# Designing a minibinder against phosphoglycolate phosphatase

The target is a bacterial phosphoglycolate phosphatase: MIIKEMKNILWDFDGVILDSMEVRDFGFKEIFKNFNEEQISLLIKYHRDNGGLSRYVKIRYFFETILNKDTTEKEINEYALKFSEIMRKELTNSQNLIMDSLNFIKQNHSNYNFHIVSGSDQEELRFLCHELNLSSYFISIHGSPIPKITLVKKLIKEHGYLSKETCLMGDSINDYEAAHSNGISFYAYNNKKLKEKGFNYIEEFKVFSFNT

The starting binder has 93 residues: KKITDELLEKIFDEEEKQREKEPYKIYYYTSSLDDFSKEELDQLLKFFAKKFKEMGADVDLEKDPQGLANVYEYMRKYADFFKKKLDLSDEDQ

Backbone model:
Amino acid sequence: MIIKEMKNILWDFDGVILDSMEVRDFGFKEIFKNFNEEQISLLIKYHRDNGGLSRYVKIRYFFETILNKDTTEKEINEYALKFSEIMRKELTNSQNLIMDSLNFIKQNHSNYNFHIVSGSDQEELRFLCHELNLSSYFISIHGSPIPKITLVKKLIKEHGYLSKETCLMGDSINDYEAAHSNGISFYAYNNKKLKEKGFNYIEEFKVFSFNT
Amino acid sequence: KKITDELLEKIFDEEEKQREKEPYKIYYYTSSLDDFSKEELDQLLKFFAKKFKEMGADVDLEKDPQGLANVYEYMRKYADFFKKKLDLSDEDQ
Repeated sequence: MIIKEMKNILWDFDGVILDSMEVRDFGFKEIFKNFNEEQISLLIKYHRDNGGLSRYVKIRYFFETILNKDTTEKEINEYALKFSEIMRKELTNSQNLIMDSLNFIKQNHSNYNFHIVSGSDQEELRFLCHELNLSSYFISIHGSPIPKITLVKKLIKEHGYLSKETCLMGDSINDYEAAHSNGISFYAYNNKKLKEKGFNYIEEFKVFSFNT
Repeated sequence: KKITDELLEKIFDEEEKQREKEPYKIYYYTSSLDDFSKEELDQLLKFFAKKFKEMGADVDLEKDPQGLANVYEYMRKYADFFKKKLDLSDEDQ
């Protein structure tokens, strides 16, 4: 009997460890609350359809495309700072933690090499992990603006990990693409669309085992 | 005034050493990229694209809008520090 031995687990953050989408929606609604509700709704749709784009790109899209108005880097920065302050305050609420995955992480971090690789802003991500008491479970924590594919590639190289012993836990097709491009296993979580595509899918971490 | 890769590397390395001391601090962006001249922005864009390439993320600044946006995000994280250091360099002339 030959058992594939998983040693290294790369974790997406948003949608896997932190349930952040509604809070990020609130941030955009709040900074633009004095604008037309239909315009705000268009931004929320763009934000949800474009999870890999930064707050700066999304704020520029609001002014230039949705409002059809010129803007400046200064104006974009002012709104981005307000958004970031809201995220710092609201995302640190422990009610946002996804307890299923977090309990698995707490129980298993001594048995595996855990890392976070996220599309979210690295400074914000590291701050959130610190404030939510998550940092000690992970060897390292990586985020944007470095692309996720590149983060995974660099991390595997720096630690000398074997691809066959490494996997990525994620909730999006972008996570699959990062895993596939680097020749590591992908496990989908918390996204019915990925389940329907036939990926290895984790319904609940509390009953998950690599050897099933 | 002459902005060289050596000057930009020195400025970047100084700030990285400072940030390593406080890894959980969020660095707010109080300056905007509008505060830089066109020439300064072009040099910083090339410099940070080079940093991406060193990390394995080769970005085509003309054909990859997402990659360009990512480079601008990286630049914004250092904008206040670079502006301060480049302005001091100008004053030494």

A long binder loop lies across target helices that carry E73, K74, L81, R88, E123, R126, F127 and H130. The binder's second and third helices meet the target loop from P145 to P147, with target T150 and K154 nearby. All structures here are modeled, so every effect on binding is a prediction and not a measurement.

Each mutant is made from the incumbent, the best design so far, and compared with it. Mutations are always in the binder and carry forward only when the mutant becomes the incumbent.

## The long loop and the second helix

What follows from I to F at position 26 together with F to M at position 52? In the starting binder, I26 in the loop rests against target E123 and F127, while F52 in the second helix only grazes target P145, I146 and P147.

The mutant outperforms the starting design in silico and becomes the incumbent, so both mutations carry forward. F26 touches target S84, R88, E124 and F127, and M52 settles against target I146. Binder Y28 gains contact with target E85, while binder E73 loses its hydrogen bond to target S54 and its contact with target Y56. The ring may span the neighboring target helices better, and flexible methionine may fit more closely, but their contributions cannot be separated.

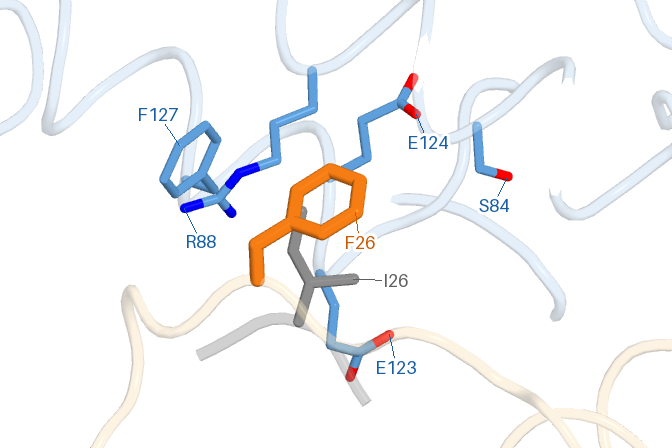
I to F at position 26, with the old side chain gray, the new one orange, and target S84, R88, E123, E124 and F127 blue. Throughout, dashed lines are the polar contacts of just the one model drawn; only those that persist from model to model count as bonds in the text.

How does I compare with Y in the mutation Y to I at position 29? In the incumbent, this loop residue hydrogen bonds through its backbone to target N77.

The change is predicted to be neutral, and the incumbent stays. I29 makes the same bond, which suggests that the main chain matters here and the aromatic ring is dispensable.

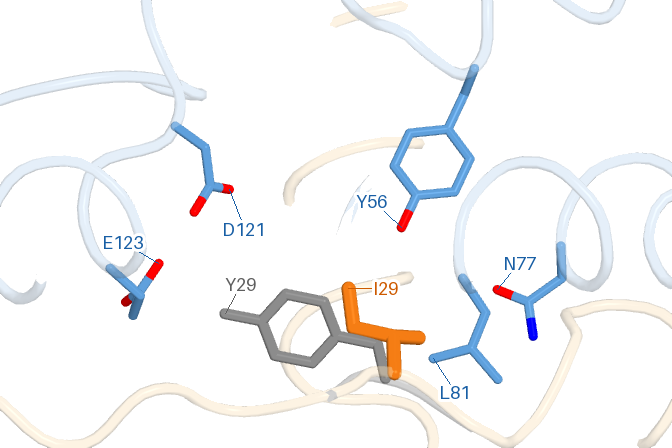
Y to I at position 29, with target Y56, N77 and L81.

What happens with Y to K at position 29 and S to T at position 32? The Y29 backbone bonds to target N77, and S32, further along the loop, touches target K74.

The pair is predicted to be strongly deleterious. K29 finds no stable partner, and T32 lies against target N77. Binder Y24 also loses target R126, and binder F26 loses target R88 and E124. These more distant losses suggest that one or both mutations shift the loop.

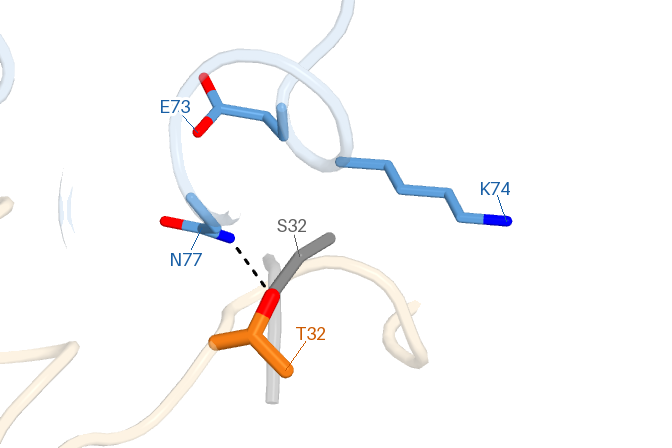
S to T at position 32, with target E73, K74 and N77.

What does Y to G at position 24 do? This loop tyrosine lies against target R126, H130 and S135.

In silico, the mutant underperforms by a wide margin. G24 merely brushes target F127, and binder D34 loses its bond to the backbone of target E73, although binder Q66 gains contact with target L53. Removing the side chain probably both uncovers the patch and loosens the loop.

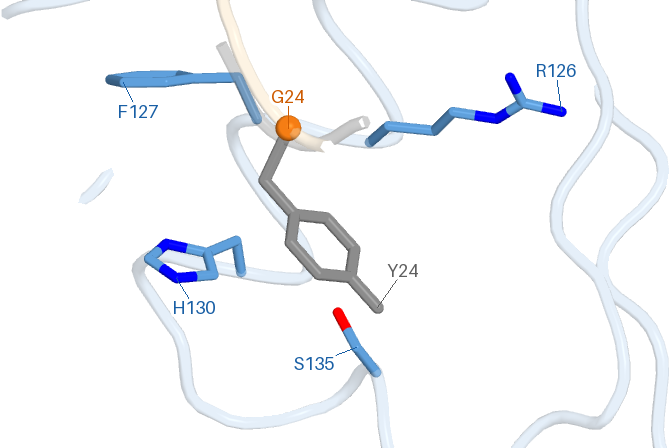
Y to G at position 24, with target R126, F127, H130 and S135.

How does the loop respond to Y to P at position 29, where the tyrosine's backbone bonds to target N77?

Proline is predicted to be deleterious. The bond disappears, leaving only glancing contact with target Y56 and N77. Proline has no amide hydrogen and restricts the main chain, which may explain why it fares worse than isoleucine.

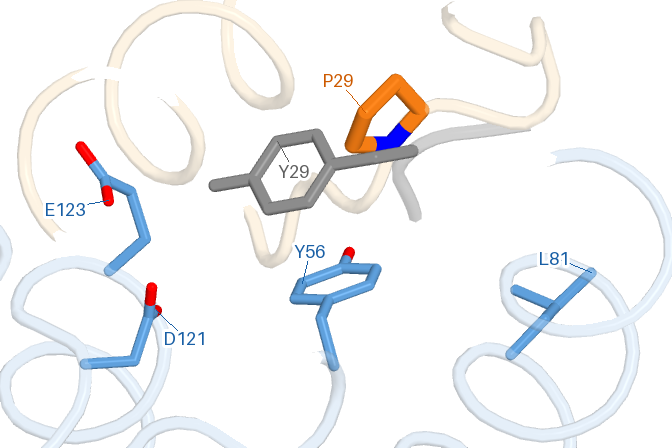
Y to P at position 29, with target Y56, L81, D121 and E123.

What comes of Y to T at position 28 with Y to A at position 29? Y28 lies against target E85 and R88 and hydrogen bonds to them, while Y29 makes its backbone bond to target N77.

This mutant greatly underperforms in silico. Modeling cannot place it reliably on the target, so its contacts are unknown. Losing the ring and hydroxyl of Y28 is a plausible cause, but the small alanine may contribute too.

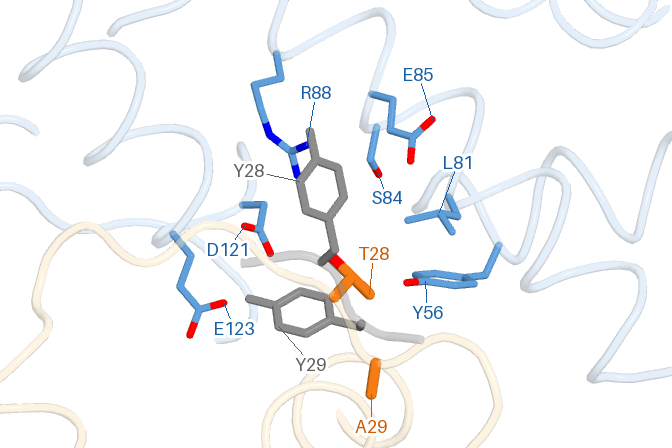
Y to T at position 28 and Y to A at position 29, with target Y56, L81, E85 and R88.

## The loop's aromatic residues and the helices beside it

What is the effect of Y to E at position 27 with Y to L at position 74? Binder Y27 in the loop touches target E123, and binder Y74 in the third helix touches target P145.

The combination is predicted to be deleterious. L74 still meets P145, but E27 has no lasting contact. Binder F26 gains target E123, while binder Y28 and M55 stop packing against target R88 and K154, respectively. Repulsion between E27 and target E123 is a reasonable but unconfirmed explanation.

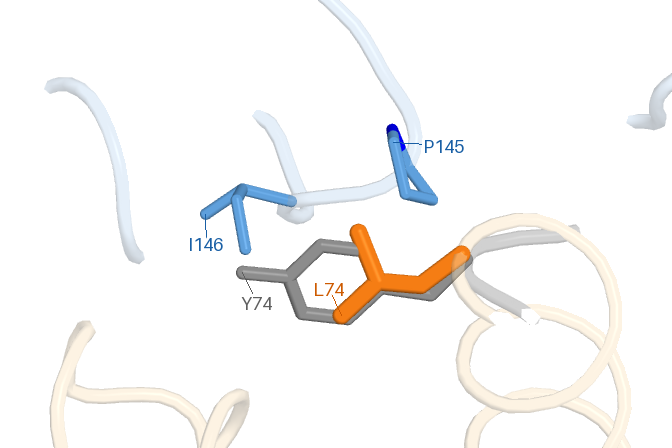
Y to L at position 74, with target P145 and I146.

How does the design fare with F to I at position 26 and M to L at position 55? F26 touches target S84, R88, E124 and F127, and M55 in the second helix touches target I146 and K154.

It underperforms severely in silico. I26 contacts target R88, E123, E124 and F127, L55 keeps the methionine's partners, and binder Y28 no longer packs against target E85. Such modest changes do not explain so large a drop. A preference for a ring at position 26 would fit the earlier gain, but branched leucine could also be responsible.

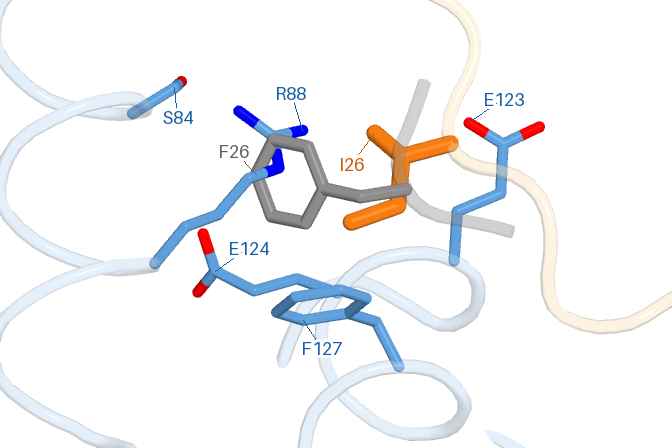
F to I at position 26, with target S84, R88, E123, E124 and F127.

What about Y to F at position 28 with D to N at position 34? Y28 hydrogen bonds to target E85 and R88, while D34 in the loop touches target E73 and bonds to the backbone of target E73 and K74.

These mutations are predicted to be deleterious together. F28 lies against target L81, S84, E85 and R88, and N34 still touches target E73, but neither keeps its hydrogen bonds. Binder S32 loses target K74, while binder Q66 reaches target L53 and binder R76 bonds to target N77. The added contacts apparently cannot replace the lost bonds, though either position could account for the cost.

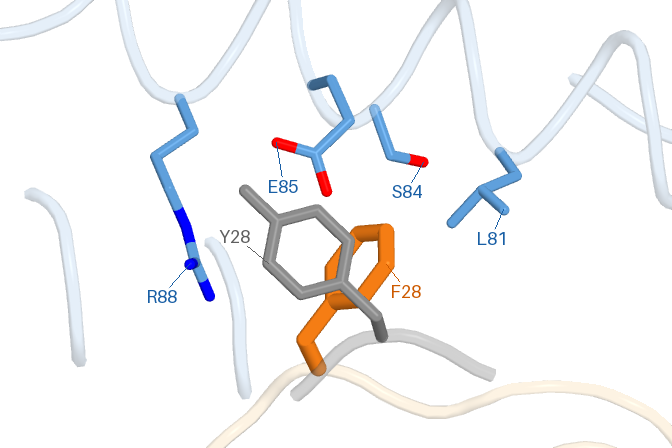
Y to F at position 28, with target L81, S84, E85 and R88.

What results from F to K at position 26 and Y to R at position 29? F26 sits among target S84, R88, E124 and F127, and the Y29 backbone bonds to target N77.

The predicted effect is strongly deleterious, and no dependable binding arrangement emerges. Lysine may be a poor substitute for a flat ring between target F127 and positively charged R88, but the arginine's share is unknown.

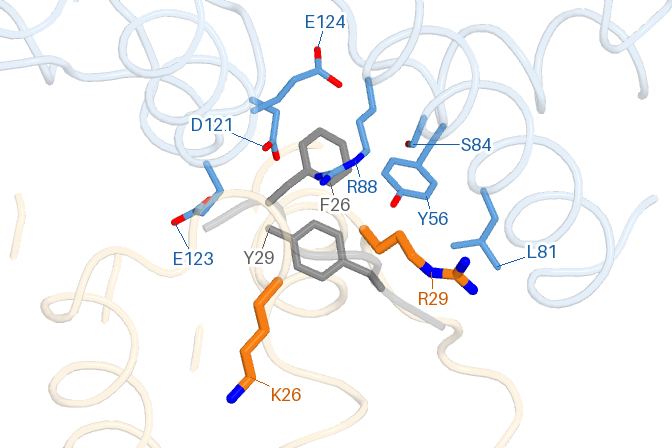
F to K at position 26 and Y to R at position 29, laid onto the earlier design's pose, with target Y56, L81, R88 and E124.

## The flanks of the aromatic stretch and the helical contacts

How do Y to K at position 29 and D to K at position 34 affect the design? Y29 bonds to target N77, and D34 to the backbone of target E73 and K74.

The mutant underperforms the incumbent heavily in silico. Those bonds vanish, with K29 only skimming target L81 and K34 only skimming target K74. Binder Y27 gains target R88 and F127, but binder Y24 and F26 lose the same contacts as in the earlier K29 mutant. That recurrence hints that K29 displaces the loop, and the charge reversal near target K74 may add to the cost.

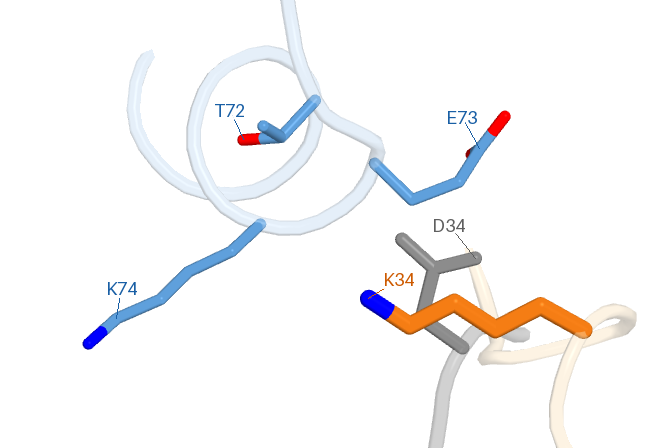
D to K at position 34, with target T72, E73 and K74.

What happens with Y to F at position 24, which removes the hydroxyl from the ring lying against target R126, H130 and S135?

The mutation is predicted to be highly deleterious. F24 makes only faint contact with target R126 and S135, although binder F26 gains target E123 and binder E73 gains target Y56. The hydroxyl seems to help seat the ring, but no modeled hydrogen bond explains how.

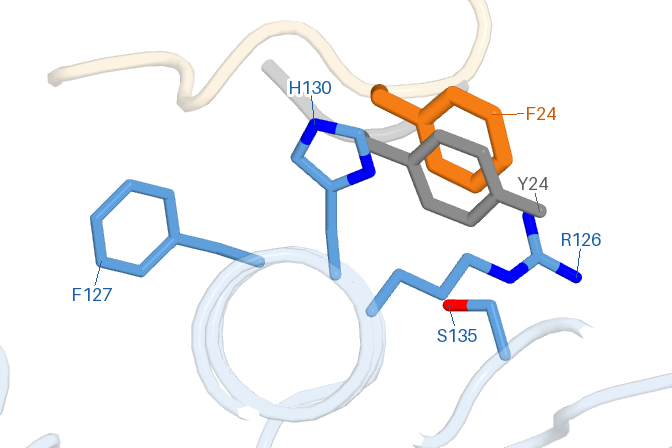
Y to F at position 24, with target R126, F127, H130 and S135.

What follows from Y to P at position 29 with M to R at position 55? Y29 bonds to target N77, and M55 rests against target I146 and K154.

This pair underperforms sharply in silico. P29 only grazes target Y56, N77 and L81, and R55 keeps I146 but loses K154. Binder A57 loses target T150, while binder Y28 gains a bond to the backbone of target S84. Proline alone costs less, so arginine probably adds a penalty, perhaps by repelling target K154.

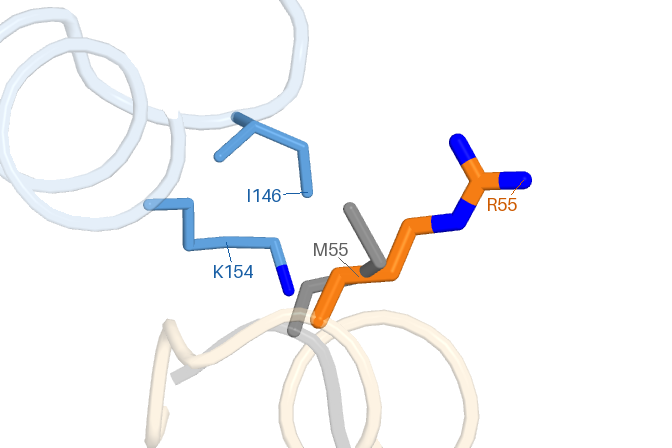
M to R at position 55, with target I146 and K154.

How do L to V at position 33 and A to D at position 69 play out? L33 in the loop touches target E73, and A69 in the third helix just reaches target V57.

Together they are predicted to be deleterious. V33 keeps its partner and D69 presses against V57, but binder D34 and A57 stop packing against target E73 and P147, respectively. A charge beside nonpolar valine may be costly, or the shorter side chain at position 33 may alter the loop's fit.

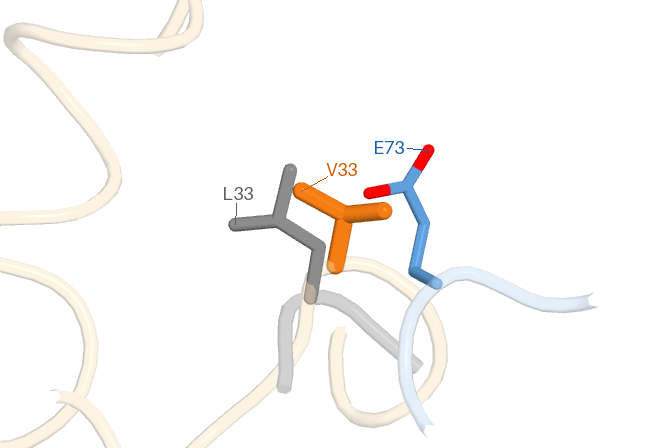
L to V at position 33, with target E73.

What do Y to Q at position 24 and A to Y at position 57 do? Y24 touches target R126, H130 and S135, and A57, in a loop after the second helix, touches target P147 and T150.

The mutant underperforms by a large margin in silico. Q24 retains only H130, and Y57 only P147. Binder F26, S32 and L33 lose target R88, K74 and E73, respectively, though binder D34 gains packing against target K74. Glutamine probably cannot cover the tyrosine's patch, and bulk at position 57 may also shift the binder.

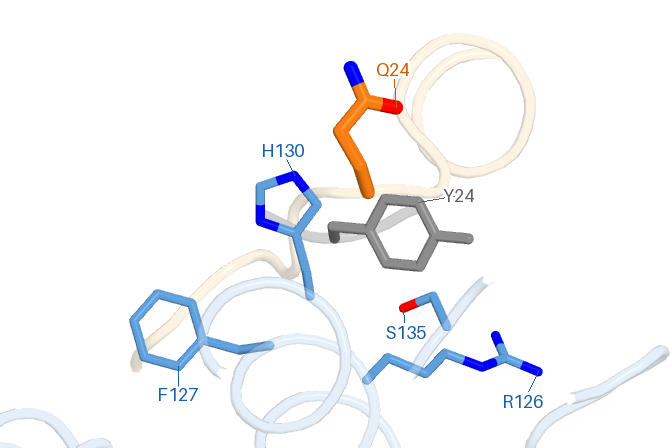
Y to Q at position 24, with target R126, F127, H130 and S135.

What is the effect of D to E at position 34, where aspartate touches target E73 and bonds to the backbone of target E73 and K74?

It is predicted to be neutral, so the incumbent keeps D34. E34 touches target T72 and E73 and retains the bond to the E73 backbone, while binder T30 gains target L81. The carboxylate may matter more than the length of the side chain.

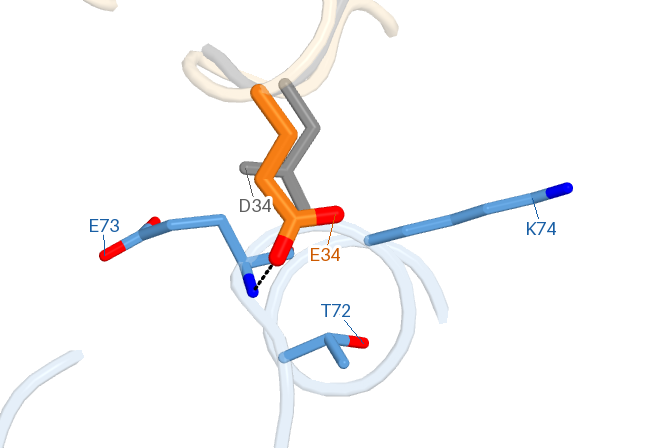
D to E at position 34, with target T72, E73 and K74.

How does the design respond to M to E at position 55, where methionine lies against target I146 and K154?

The mutation is predicted to be beneficial, and this mutant becomes the incumbent. E55 keeps the I146 contact and forms a salt bridge with K154. Its unbranched stem probably preserves the packing while its charge complements the lysine, which neither leucine nor arginine can do.

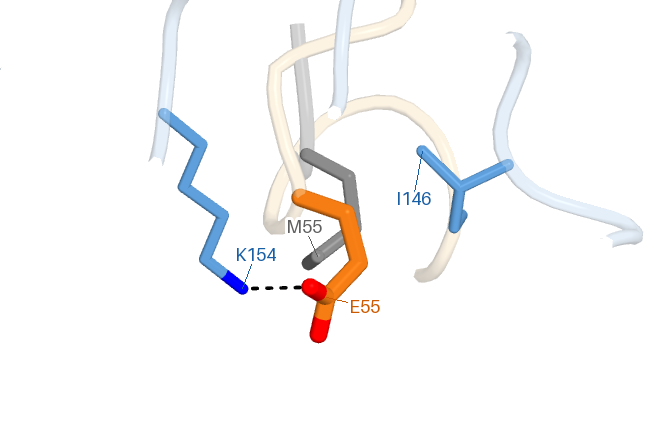
M to E at position 55, with target I146 and K154.

## The whole interface

The best design combines I to F at position 26, F to M at position 52 and M to E at position 55. It far outperforms the starting design in silico, and its interface is predicted with confidence.

Its sequence is: KKITDELLEKIFDEEEKQREKEPYKFYYYTSSLDDFSKEELDQLLKFFAKKMKEEGADVDLEKDPQGLANVYEYMRKYADFFKKKLDLSDEDQ

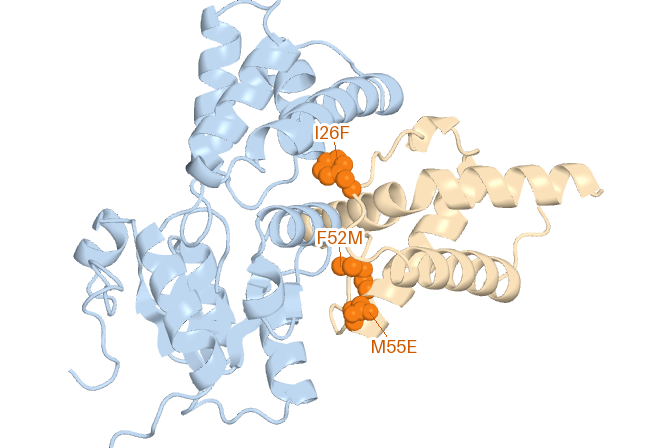
The final complex, with the target pale blue, the binder pale orange and side chains that differ from the start as orange spheres.

The predictions favor an aromatic loop across the target helices. The clearest preference is for tyrosine at position 24, hydroxyl included, against target R126, H130 and S135. Paired mutations also suggest keeping binder F26 near target R88 and F127, binder Y27 against target E123, and binder Y28 bonded to target E85. Position 29 accepts tyrosine or isoleucine, which preserve the backbone bond to target N77, and position 34 accepts either acidic residue beside the backbone of target E73.

On the helices, the predictions favor glutamate at position 55 opposite target K154. The best design also places M52 against target I146, small A57 against target P147 and T150, and Y74 against target P145, though none is tested alone. Binder R76 retains a modeled salt bridge to target E73, as does binder K77 to target D121 and E123, but these positions are never varied.

The predictions argue against glycine or phenylalanine at position 24 and proline at position 29. With less certainty, because the mutations come in pairs, they also disfavor positive charge at positions 26, 29, 34 and 55, negative charge at positions 27 and 69, and a bulky ring at position 57.